Mutating an antibody Fv against GpW

The target was the GpW protein from Pseudomonadota, with the sequence: MAFTAEQLATLESAAASGTLRVQFGDKVVQYQTLPDLLAAIRLARSDVLDDNTRCITRRRYAIYDRS

The starting Fv, its heavy chain (HC) and light chain (LC) each numbered sequentially, was: VH: QVQLVQSGAEVKKPGSSVKVSCRASGGTFDDHLYSWVRQAPGQGLEWMGGIVPALDLTHYAQKFQGRVTITADASTSTAYMELSSLRSEDTAVYYCARAEYYYDPEYGRYTLYLVYWGQGTLVTVSS VL: AIRMTQSPSSVSASVGDRVTITCRASQSIGYNLAWYQQKPGKAPKLLIYSASSLASGVPSRFSGSGSGTDFTLTISSLQPEDFATYYCQQKDSSGITFGPGTKVDIK

Structure prediction before any mutation:
């Protein structure tokens, strides 16, 4: 799953606020532990770095057309 | 047993900065949430921000954004809160706290609440 | 940001009294509310989480109820050690907000 910069910021503020329930638009993800949330943040940081060096709109548009 | 020990009281002049330490013991350090909460004399509790040391994750209350910096040093198991551009209304007791898990039966999941608290650090800002 | 209010701001009561404190959120927070007790010169102590669940070691004379915007903390029979200030607290991914507190004093 590709994370956006906004989604990453939501994950980071949730962790630092003590909230393990994170809302992404109309989806809700419940993390069971802080380490689980930290693992998601590590993945999201990687995705955001990739987005910053690539065109996220073209990549997402191509995936959307196929699914 | 989890214990948080804070640095001693400080007297500061307006315009200066203060850095309060919070040394944690009785468990791991990096994978916990530490928060800073202050209380002005005769006033209520005010959350300032928090940190998860493992990824250096910080979030600050909007009121303190730009003046507060929260850091952690894993080698000493110590969290820090630095507040700059001090004013007389910053006179308060500053608490550090560590979260712990509680099972939330309404949602069927664990959540975090501030359970372990330091003794508090009085910071007095006087002209 | 969510605002929290508490009522009353203070109450004088005798040992054995039933004390009721209310907390109101500026918008619905579901069951996402905690109650803290603070005695003078001491750090706060968690009493109630998720609106109605007792934290570890908290006596059963404390109870919480409510959801959405209106919440109540009740002490069924006030004890000498219960004279303190009580704060409600919500949290979300943007941070933590405490209520202004309710002081419970001995009559």
């Amino acid at each position: 799953m590709a994370f956006t910069a906004e989604q990453l910021a939501t994950l980071e503020s949730a962790a630092a606020s003590g909230t393990l329930r994170v809302q992404f638009g109309d989806k809700v993800v419940q993390y069971q532990t802080l380490p689980d949330l930290l693992a998601a943040i590590r993945l999201a940081r990687s995705d955001v770095l990739d987005d910053n060096t690539r065109c996220i709109t073209r990549r997402r548009y191509a995936i959307y057309d196929r699914s | 047993q989890v214990q948080l020990v804070q640095s001693g009281a400080e007297v500061k002049k307006p315009g200066s900065s203060v850095k309060v330490s919070c040394r944690a013991s009785g468990g791991t350090f990096d994978d916990h949430l530490y928060s800073w909460v202050r209380q002005a004399p005769g006033q209520g509790l005010e959350w300032m921000g928090g940190i998860v040391p493992a990824l250096d994750l910080t979030h600050y209350a909007q009121k303190f954004q730009g003046r507060v910096t929260i850091t952690a040093d894993a080698s000493t198991s110590t969290a820090y809160m630095e507040l700059s551009s001090l004013r007389s209304e910053d006179t308060a007791v500053y608490y550090c706290a560590r979260a712990e898990y509680y099972y939330d039966p309404e949602y069927g999941r664990y959540t975090l609440y501030l359970v372990y608290w330091g003794q508090g650090t009085l910071v007095t800002v006087s002209s | 940001a969510i605002r929290m209010t508490q009522s009353p701001s203070s109450v004088s009561a005798s040992v054995g009294d039933r004390v009721t404190i209310t907390c109101r959120a500026s918008q619905s927070i579901g069951y996402n509310l905690a109650w803290y007790q603070q005695k003078p010169g001491k750090a706060p102590k968690l009493l109630i989480y998720s609106a109605s669940s007792l934290a570890s070691g908290v006596p059963s004379r404390f109870s919480g109820s409510g959801s959405g915007t209106d919440f109540t903390l009740t002490i069924s029979s006030l004890q000498p050690e219960d004279f303190a200030t009580y704060y409600c607290q919500q949290k979300d991914s943007s941070g933590i907000t405490f209520g202004p507190g309710t002081k419970v004093d001995i009559k």

All structures, and all gains or losses in binding, were computational predictions that no experiment checked.

The first variant, HC L57F+Y110S, was predicted to be deleterious relative to the starting design. HC L57 in CDR-H2 had packed against target E12 and I41, whereas HC Y110 in CDR-H3 only grazed the target. The variant could not be placed reliably, so its new contacts were unknown. A rigid phenyl ring may have fitted the helical surface less well than leucine, although the serine could also have contributed.

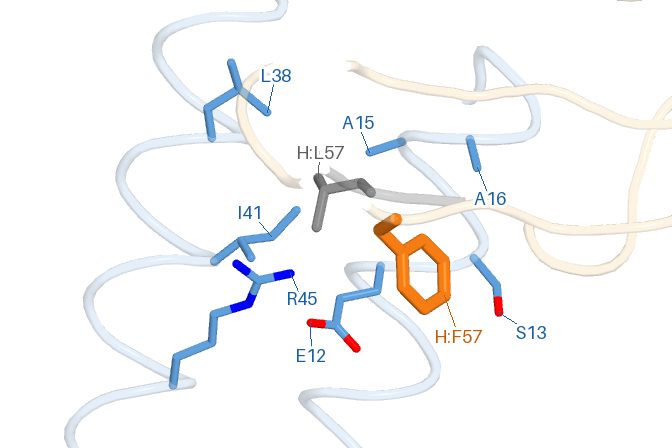
HC L57F near target E12, A16 and I41, with the old side chain in gray, the new one in orange and target residues in blue. Each close-up shows one of several predicted models, with close polar atoms joined by dashes; the text follows the consensus of the predictions, so the two can differ.

HC G50L+L112Q also ranked worse than the start and gave no dependable model. HC G50 in CDR-H2 had lain just within reach of target A16, and HC L112 in CDR-H3 had rested on target G18 and L20. Either added bulk at the glycine or a polar amide at a nonpolar contact could have been responsible.

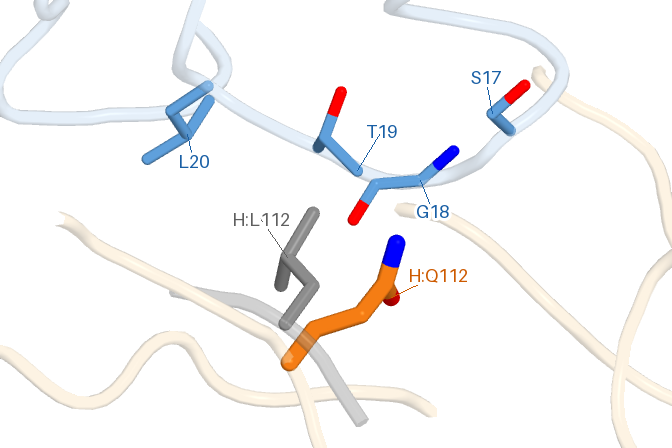
HC L112Q beside target S17, G18, T19 and L20.

On its own, HC L112K was predicted to be damaging. Its bound arrangement was uncertain, but the loss could be assigned to one position. Lysine probably made a poor substitute for leucine against target G18 and L20, which offered no opposite charge to repay the cost of taking its amino group out of water.

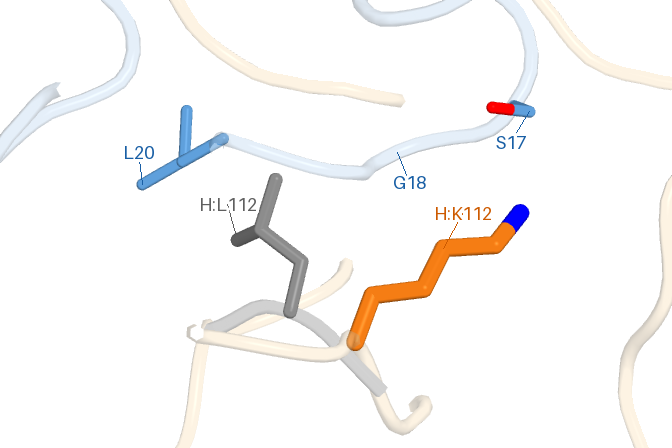
HC L112K with target S17, G18 and L20.

The CDR-H2 pair HC L55K+L57Q ranked below the starting design. HC L55 had packed against target L38, I41 and R42 and hydrogen-bonded through its backbone to target R45, while HC L57 shared the contact with target I41. No trustworthy pose emerged. Making both leucines polar plausibly deprived this hydrophobic face of the target helix of its partners.

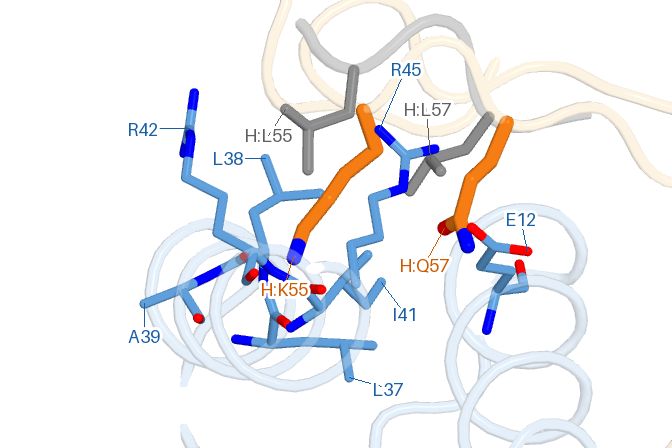
HC L55K+L57Q, laid onto the earlier design's pose, near target E12, L38, I41 and R42.

HC L55D+H59Y was predicted to be deleterious as well, and its contacts could not be established. Aspartate might seem a good match for target R42 and R45, but it lacks the hydrocarbon surface that leucine had presented to target L38 and I41. The larger tyrosine may also have disturbed the packing of HC H59, in CDR-H2, against target S13 and A16.

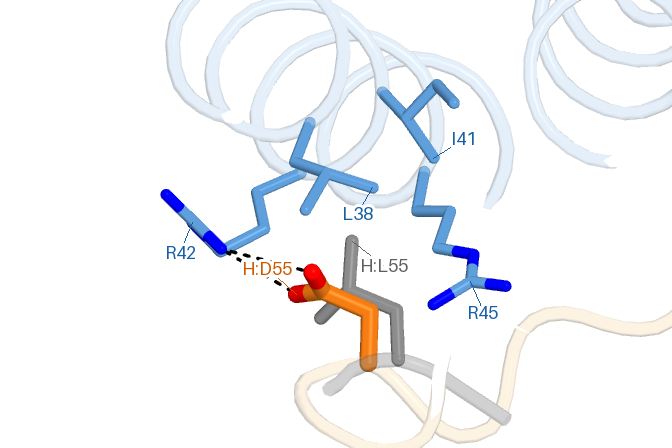
HC L55D facing target L38, I41, R42 and R45.

In CDR-H3, HC T111V+L112R ranked worse than the start. HC T111 had only brushed target L20, so the arginine was the likelier cause, though there was no reliable structure to support this. Glutamine, lysine and arginine at HC 112 had now all appeared in poorer variants, consistent with a preference for a nonpolar side chain beside target G18 and L20.

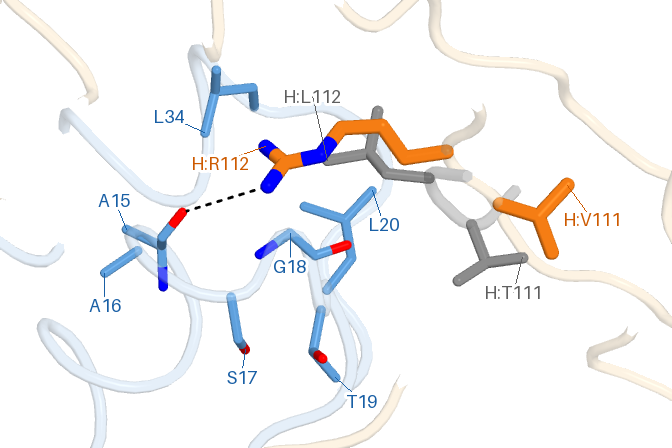
HC T111V+L112R near target G18, T19, L20 and L34.

HC T58Y was predicted to be neutral and was not kept. Threonine and tyrosine alike made only glancing contact with target A16. Although both its CDR-H2 neighbors packed against the target, this side chain probably pointed away from the interface, where a ring would neither help nor hinder.

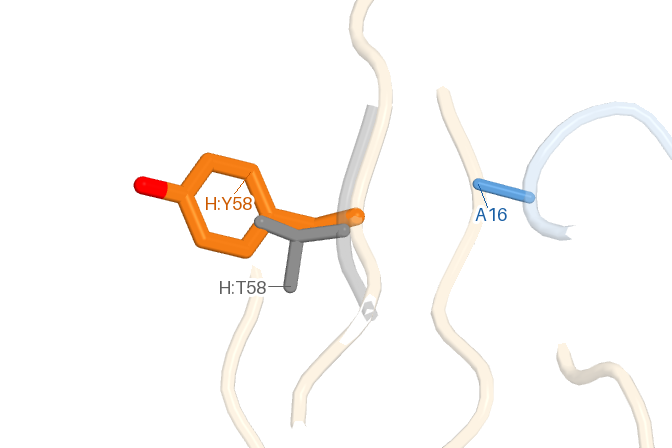
HC T58Y and target A16.

Combining HC G50Y+LC S93N was predicted to be damaging. LC S93 in CDR-L3 had made a backbone hydrogen bond to target S13 and packed against target A14. Tyrosine may have crowded the space near target A16, or asparagine may have shifted the LC loop, but the modelled complex was too uncertain to tell.

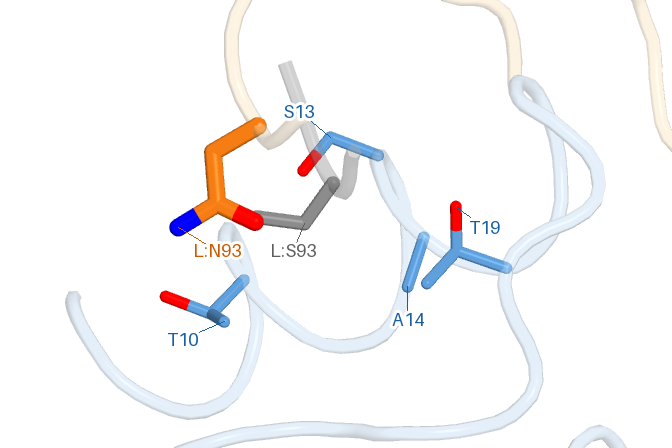
LC S93N, superimposed on the earlier design's pose, with target T10, S13, A14 and T19.

HC L55R+R109L ranked worse than the start, again without a credible pose. HC R109 in CDR-H3 had sat near the like charge of target R21, but it had also packed against and hydrogen-bonded to target Q30. Leucine would remove that bond along with the repulsion. Meanwhile, arginine at HC 55 would bring a positive charge toward target R42 and R45, possibly outweighing any relief.

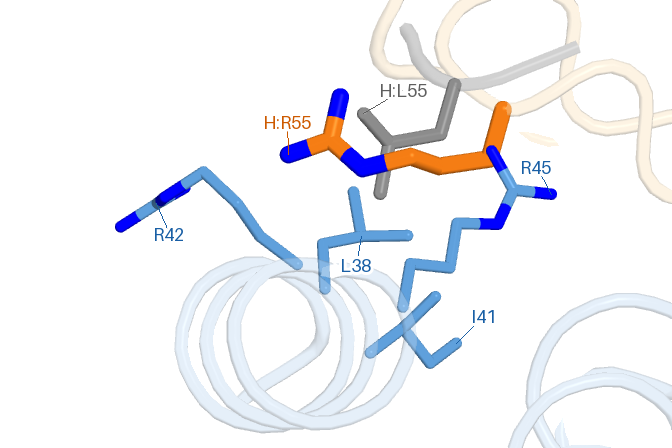
HC L55R alongside target L38, I41, R42 and R45.

HC Y110R+LC S94R was predicted to be tolerated, with no gain, so the starting Fv remained the best design so far. The HC arginine skimmed target L20, Q30 and Q32 much as tyrosine had, and the CDR-L3 arginine kept serine's faint contact with target S17. Such peripheral positions presumably left the new charges in water.

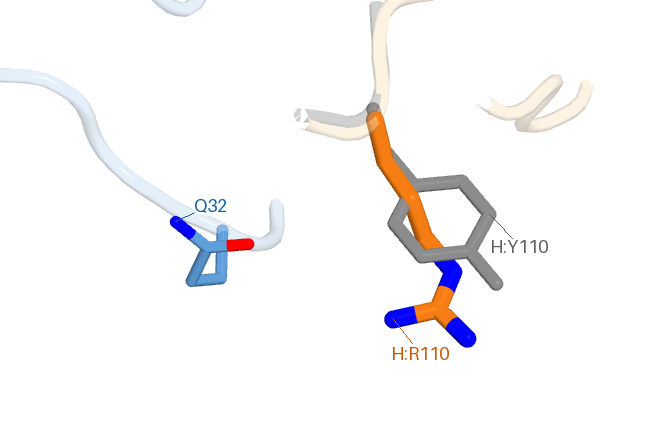
HC Y110R next to target Q32.

The single mutation HC L33Q, in CDR-H1, ranked far better than the start. Leucine had simply packed against target A16. Glutamine hydrogen-bonded to the backbone of that residue and extended the packing to target S17 and G18. Backbone groups near the end of a helix often lack partners, and supplying one probably explained much of the gain. The close approach of HC R109 to target R21 also disappeared in this model. This variant became the best design so far.

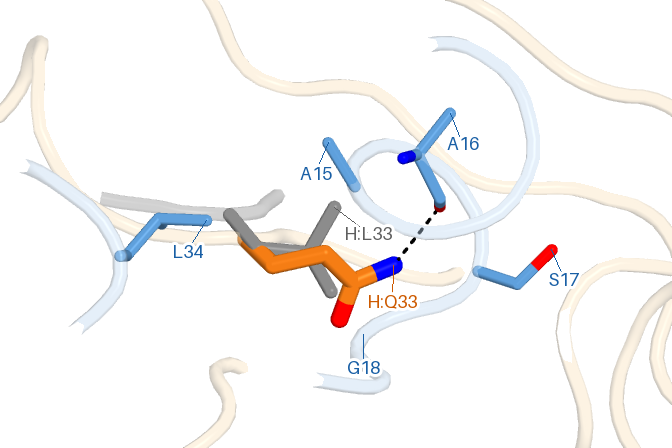
HC L33Q with target A15, A16, S17 and G18.

Made on that new background, HC V52A+LC I96V was predicted to be strongly deleterious. HC V52 in CDR-H2 had nestled against target A15, L34 and L38, whereas LC I96 in CDR-L3 scarcely reached target S17. The variant had no well-defined pose. Alanine may have left a gap in the hydrophobic contact, although its effect was not separated from that of the LC mutation.

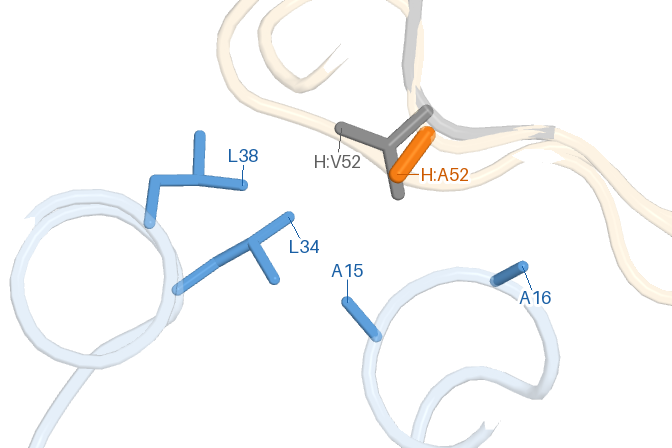
HC V52A, placed on the earlier design's pose, near target A15, A16, L34 and L38.

HC D31R+LC I96L ranked far worse than the best design so far. HC D31 in CDR-H1 had only grazed target L34, and LC I96 was similarly marginal, so the old contacts did not explain so large a loss, and the new ones were unresolved. Repulsion from the target's arginine-bearing helix and altered packing within the Fv were both possible.

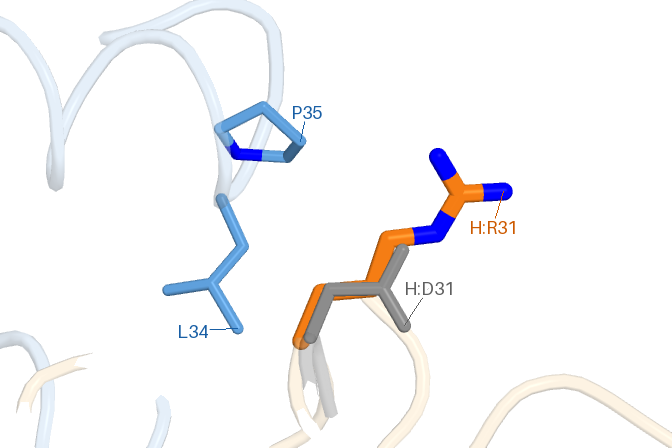
HC D31R, overlaid on the earlier design's pose, beside target L34 and P35.

HC G50D+LC S93N was predicted to be severely damaging and could not be positioned with confidence. Aspartate would place a charge near target A16 where there had been no side chain, while asparagine again altered the residue touching target S13 and A14. Every replacement of HC G50 had fared poorly, suggesting limited room, but each had come with a second mutation.

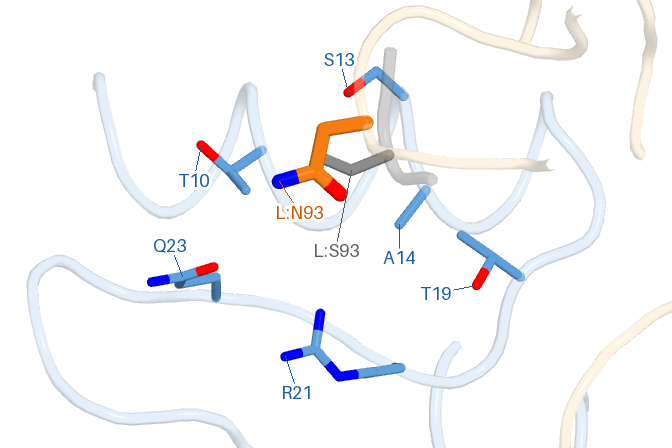
LC S93N, laid onto the earlier design's pose, near target S13, A14, T19 and R21.

The CDR-H1 pair HC D31E+Q33Y was predicted to be beneficial, and both mutations were carried forward. Glutamate, one methylene longer than aspartate, packed against target P35 and L38 and formed a salt bridge with target R42, which also offered a reason why arginine here might have been unfavorable. Tyrosine preserved glutamine's hydrogen bond to the target A16 backbone and its packing along target A16, S17 and G18.

Nearby, HC L55 gained packing against target R45 and HC L57 against target A16, while HC V52, H59 and Y101 lost their packing with target A15, S13 and T33, respectively. The new contacts pointed to the glutamate as a source of the gain, but neither mutation was tested alone.

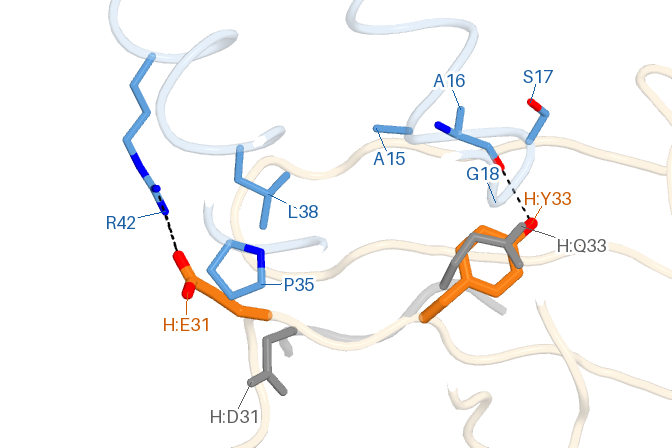
HC D31E+Q33Y with target A16, S17, G18, P35, L38 and R42.

HC Y103R+Y110L, in CDR-H3, ranked better still and became the best design so far. HC Y103 had made no lasting contact with the target, whereas the long, flexible arginine hydrogen-bonded to target Q32. HC Y110 had by this stage settled against target L20 and Q32, and leucine maintained that packing. The benefit could have come from the new bond, the fit of the smaller side chain, or both.

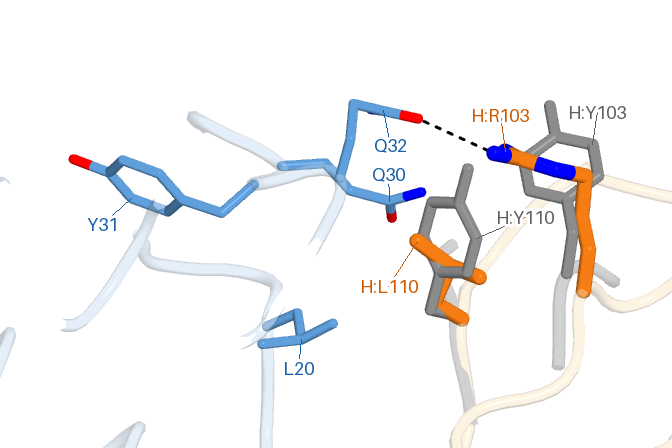
HC Y103R+Y110L near target L20, Q30, Y31 and Q32.

The prediction for HC G108Q was neutral, and glycine was retained. Neither residue made a persistent contact with the target from this CDR-H3 position, so the added amide apparently had nothing to engage.

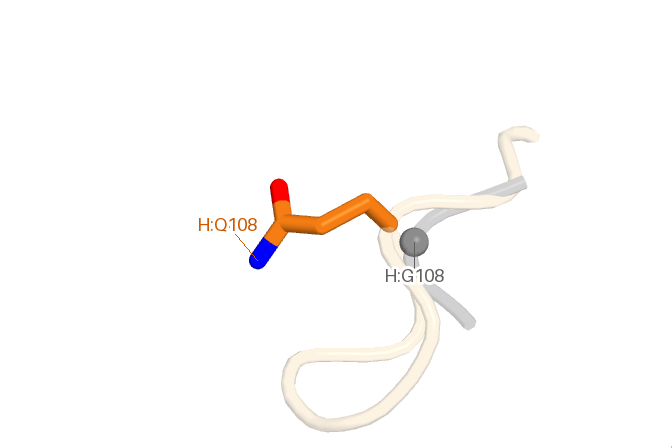
HC G108Q, with no target residue close enough to be drawn.

HC R103K was predicted to be tolerated but brought no advantage, and arginine stayed. Lysine only brushed target Q32 where arginine had formed a hydrogen bond. The similar ranking suggested that this bond mattered little by itself, and that the earlier gain owed more to positive charge, the removal of HC Y103, or the leucine at HC 110.

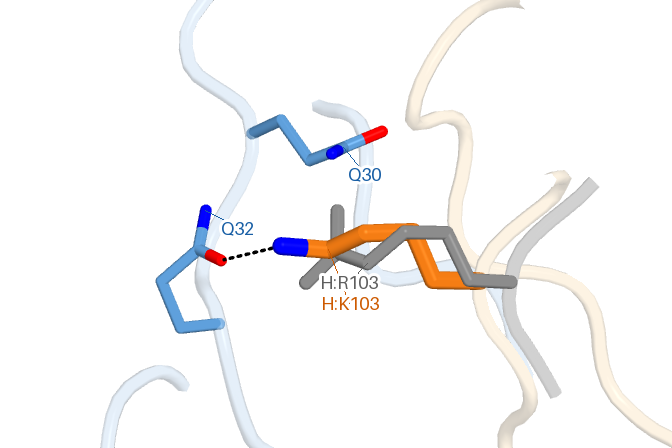
HC R103K beside target Q30 and Q32.

The best design overall carried HC D31E+L33Y+Y103R+Y110L with an unchanged LC. It ranked far better than the start, and its interface was predicted with confidence. Its sequence was: VH: QVQLVQSGAEVKKPGSSVKVSCRASGGTFDEHYYSWVRQAPGQGLEWMGGIVPALDLTHYAQKFQGRVTITADASTSTAYMELSSLRSEDTAVYYCARAEYYRDPEYGRLTLYLVYWGQGTLVTVSS VL: AIRMTQSPSSVSASVGDRVTITCRASQSIGYNLAWYQQKPGKAPKLLIYSASSLASGVPSRFSGSGSGTDFTLTISSLQPEDFATYYCQQKDSSGITFGPGTKVDIK

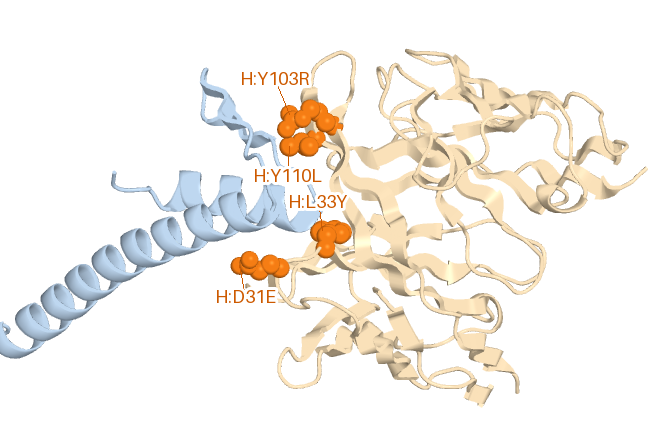
The whole final complex, with the target in pale blue, the Fv in pale orange and the side chains that differ from the start as orange spheres.

Taken together, the predictions favored a binder that paired hydrogen bonds to the backbone of target A16, S17 and G18 with hydrophobic packing nearby. The clearest preference was at HC 33, for a side chain able to bond to target A16 and lie along the adjoining residues, as glutamine and tyrosine did. In the final model, LC K91 and HC Y101 bonded to the backbone of target S17 and G18, respectively, though neither was varied. Nonpolar residues were favored at HC 52, 55 and 57, against the helical surface around target L34, L38 and I41, and at HC 112 beside target G18. Glutamate at HC 31, within reach of target R42, appeared advantageous, as did arginine or lysine at HC 103 together with leucine at HC 110 near target L20 and Q32.

The predictions disfavored charged or polar replacements for the leucines at HC 55, 57 and 112, phenylalanine at HC 57, a smaller residue at HC 52, arginine at HC 31, asparagine at LC 93 and added bulk at HC 50. Of these, only lysine at HC 112 was tested alone, so the rest were less certain. Substitutions at the fringe, at HC 58, HC 108 and LC 94, were tolerated but added no predicted binding strength.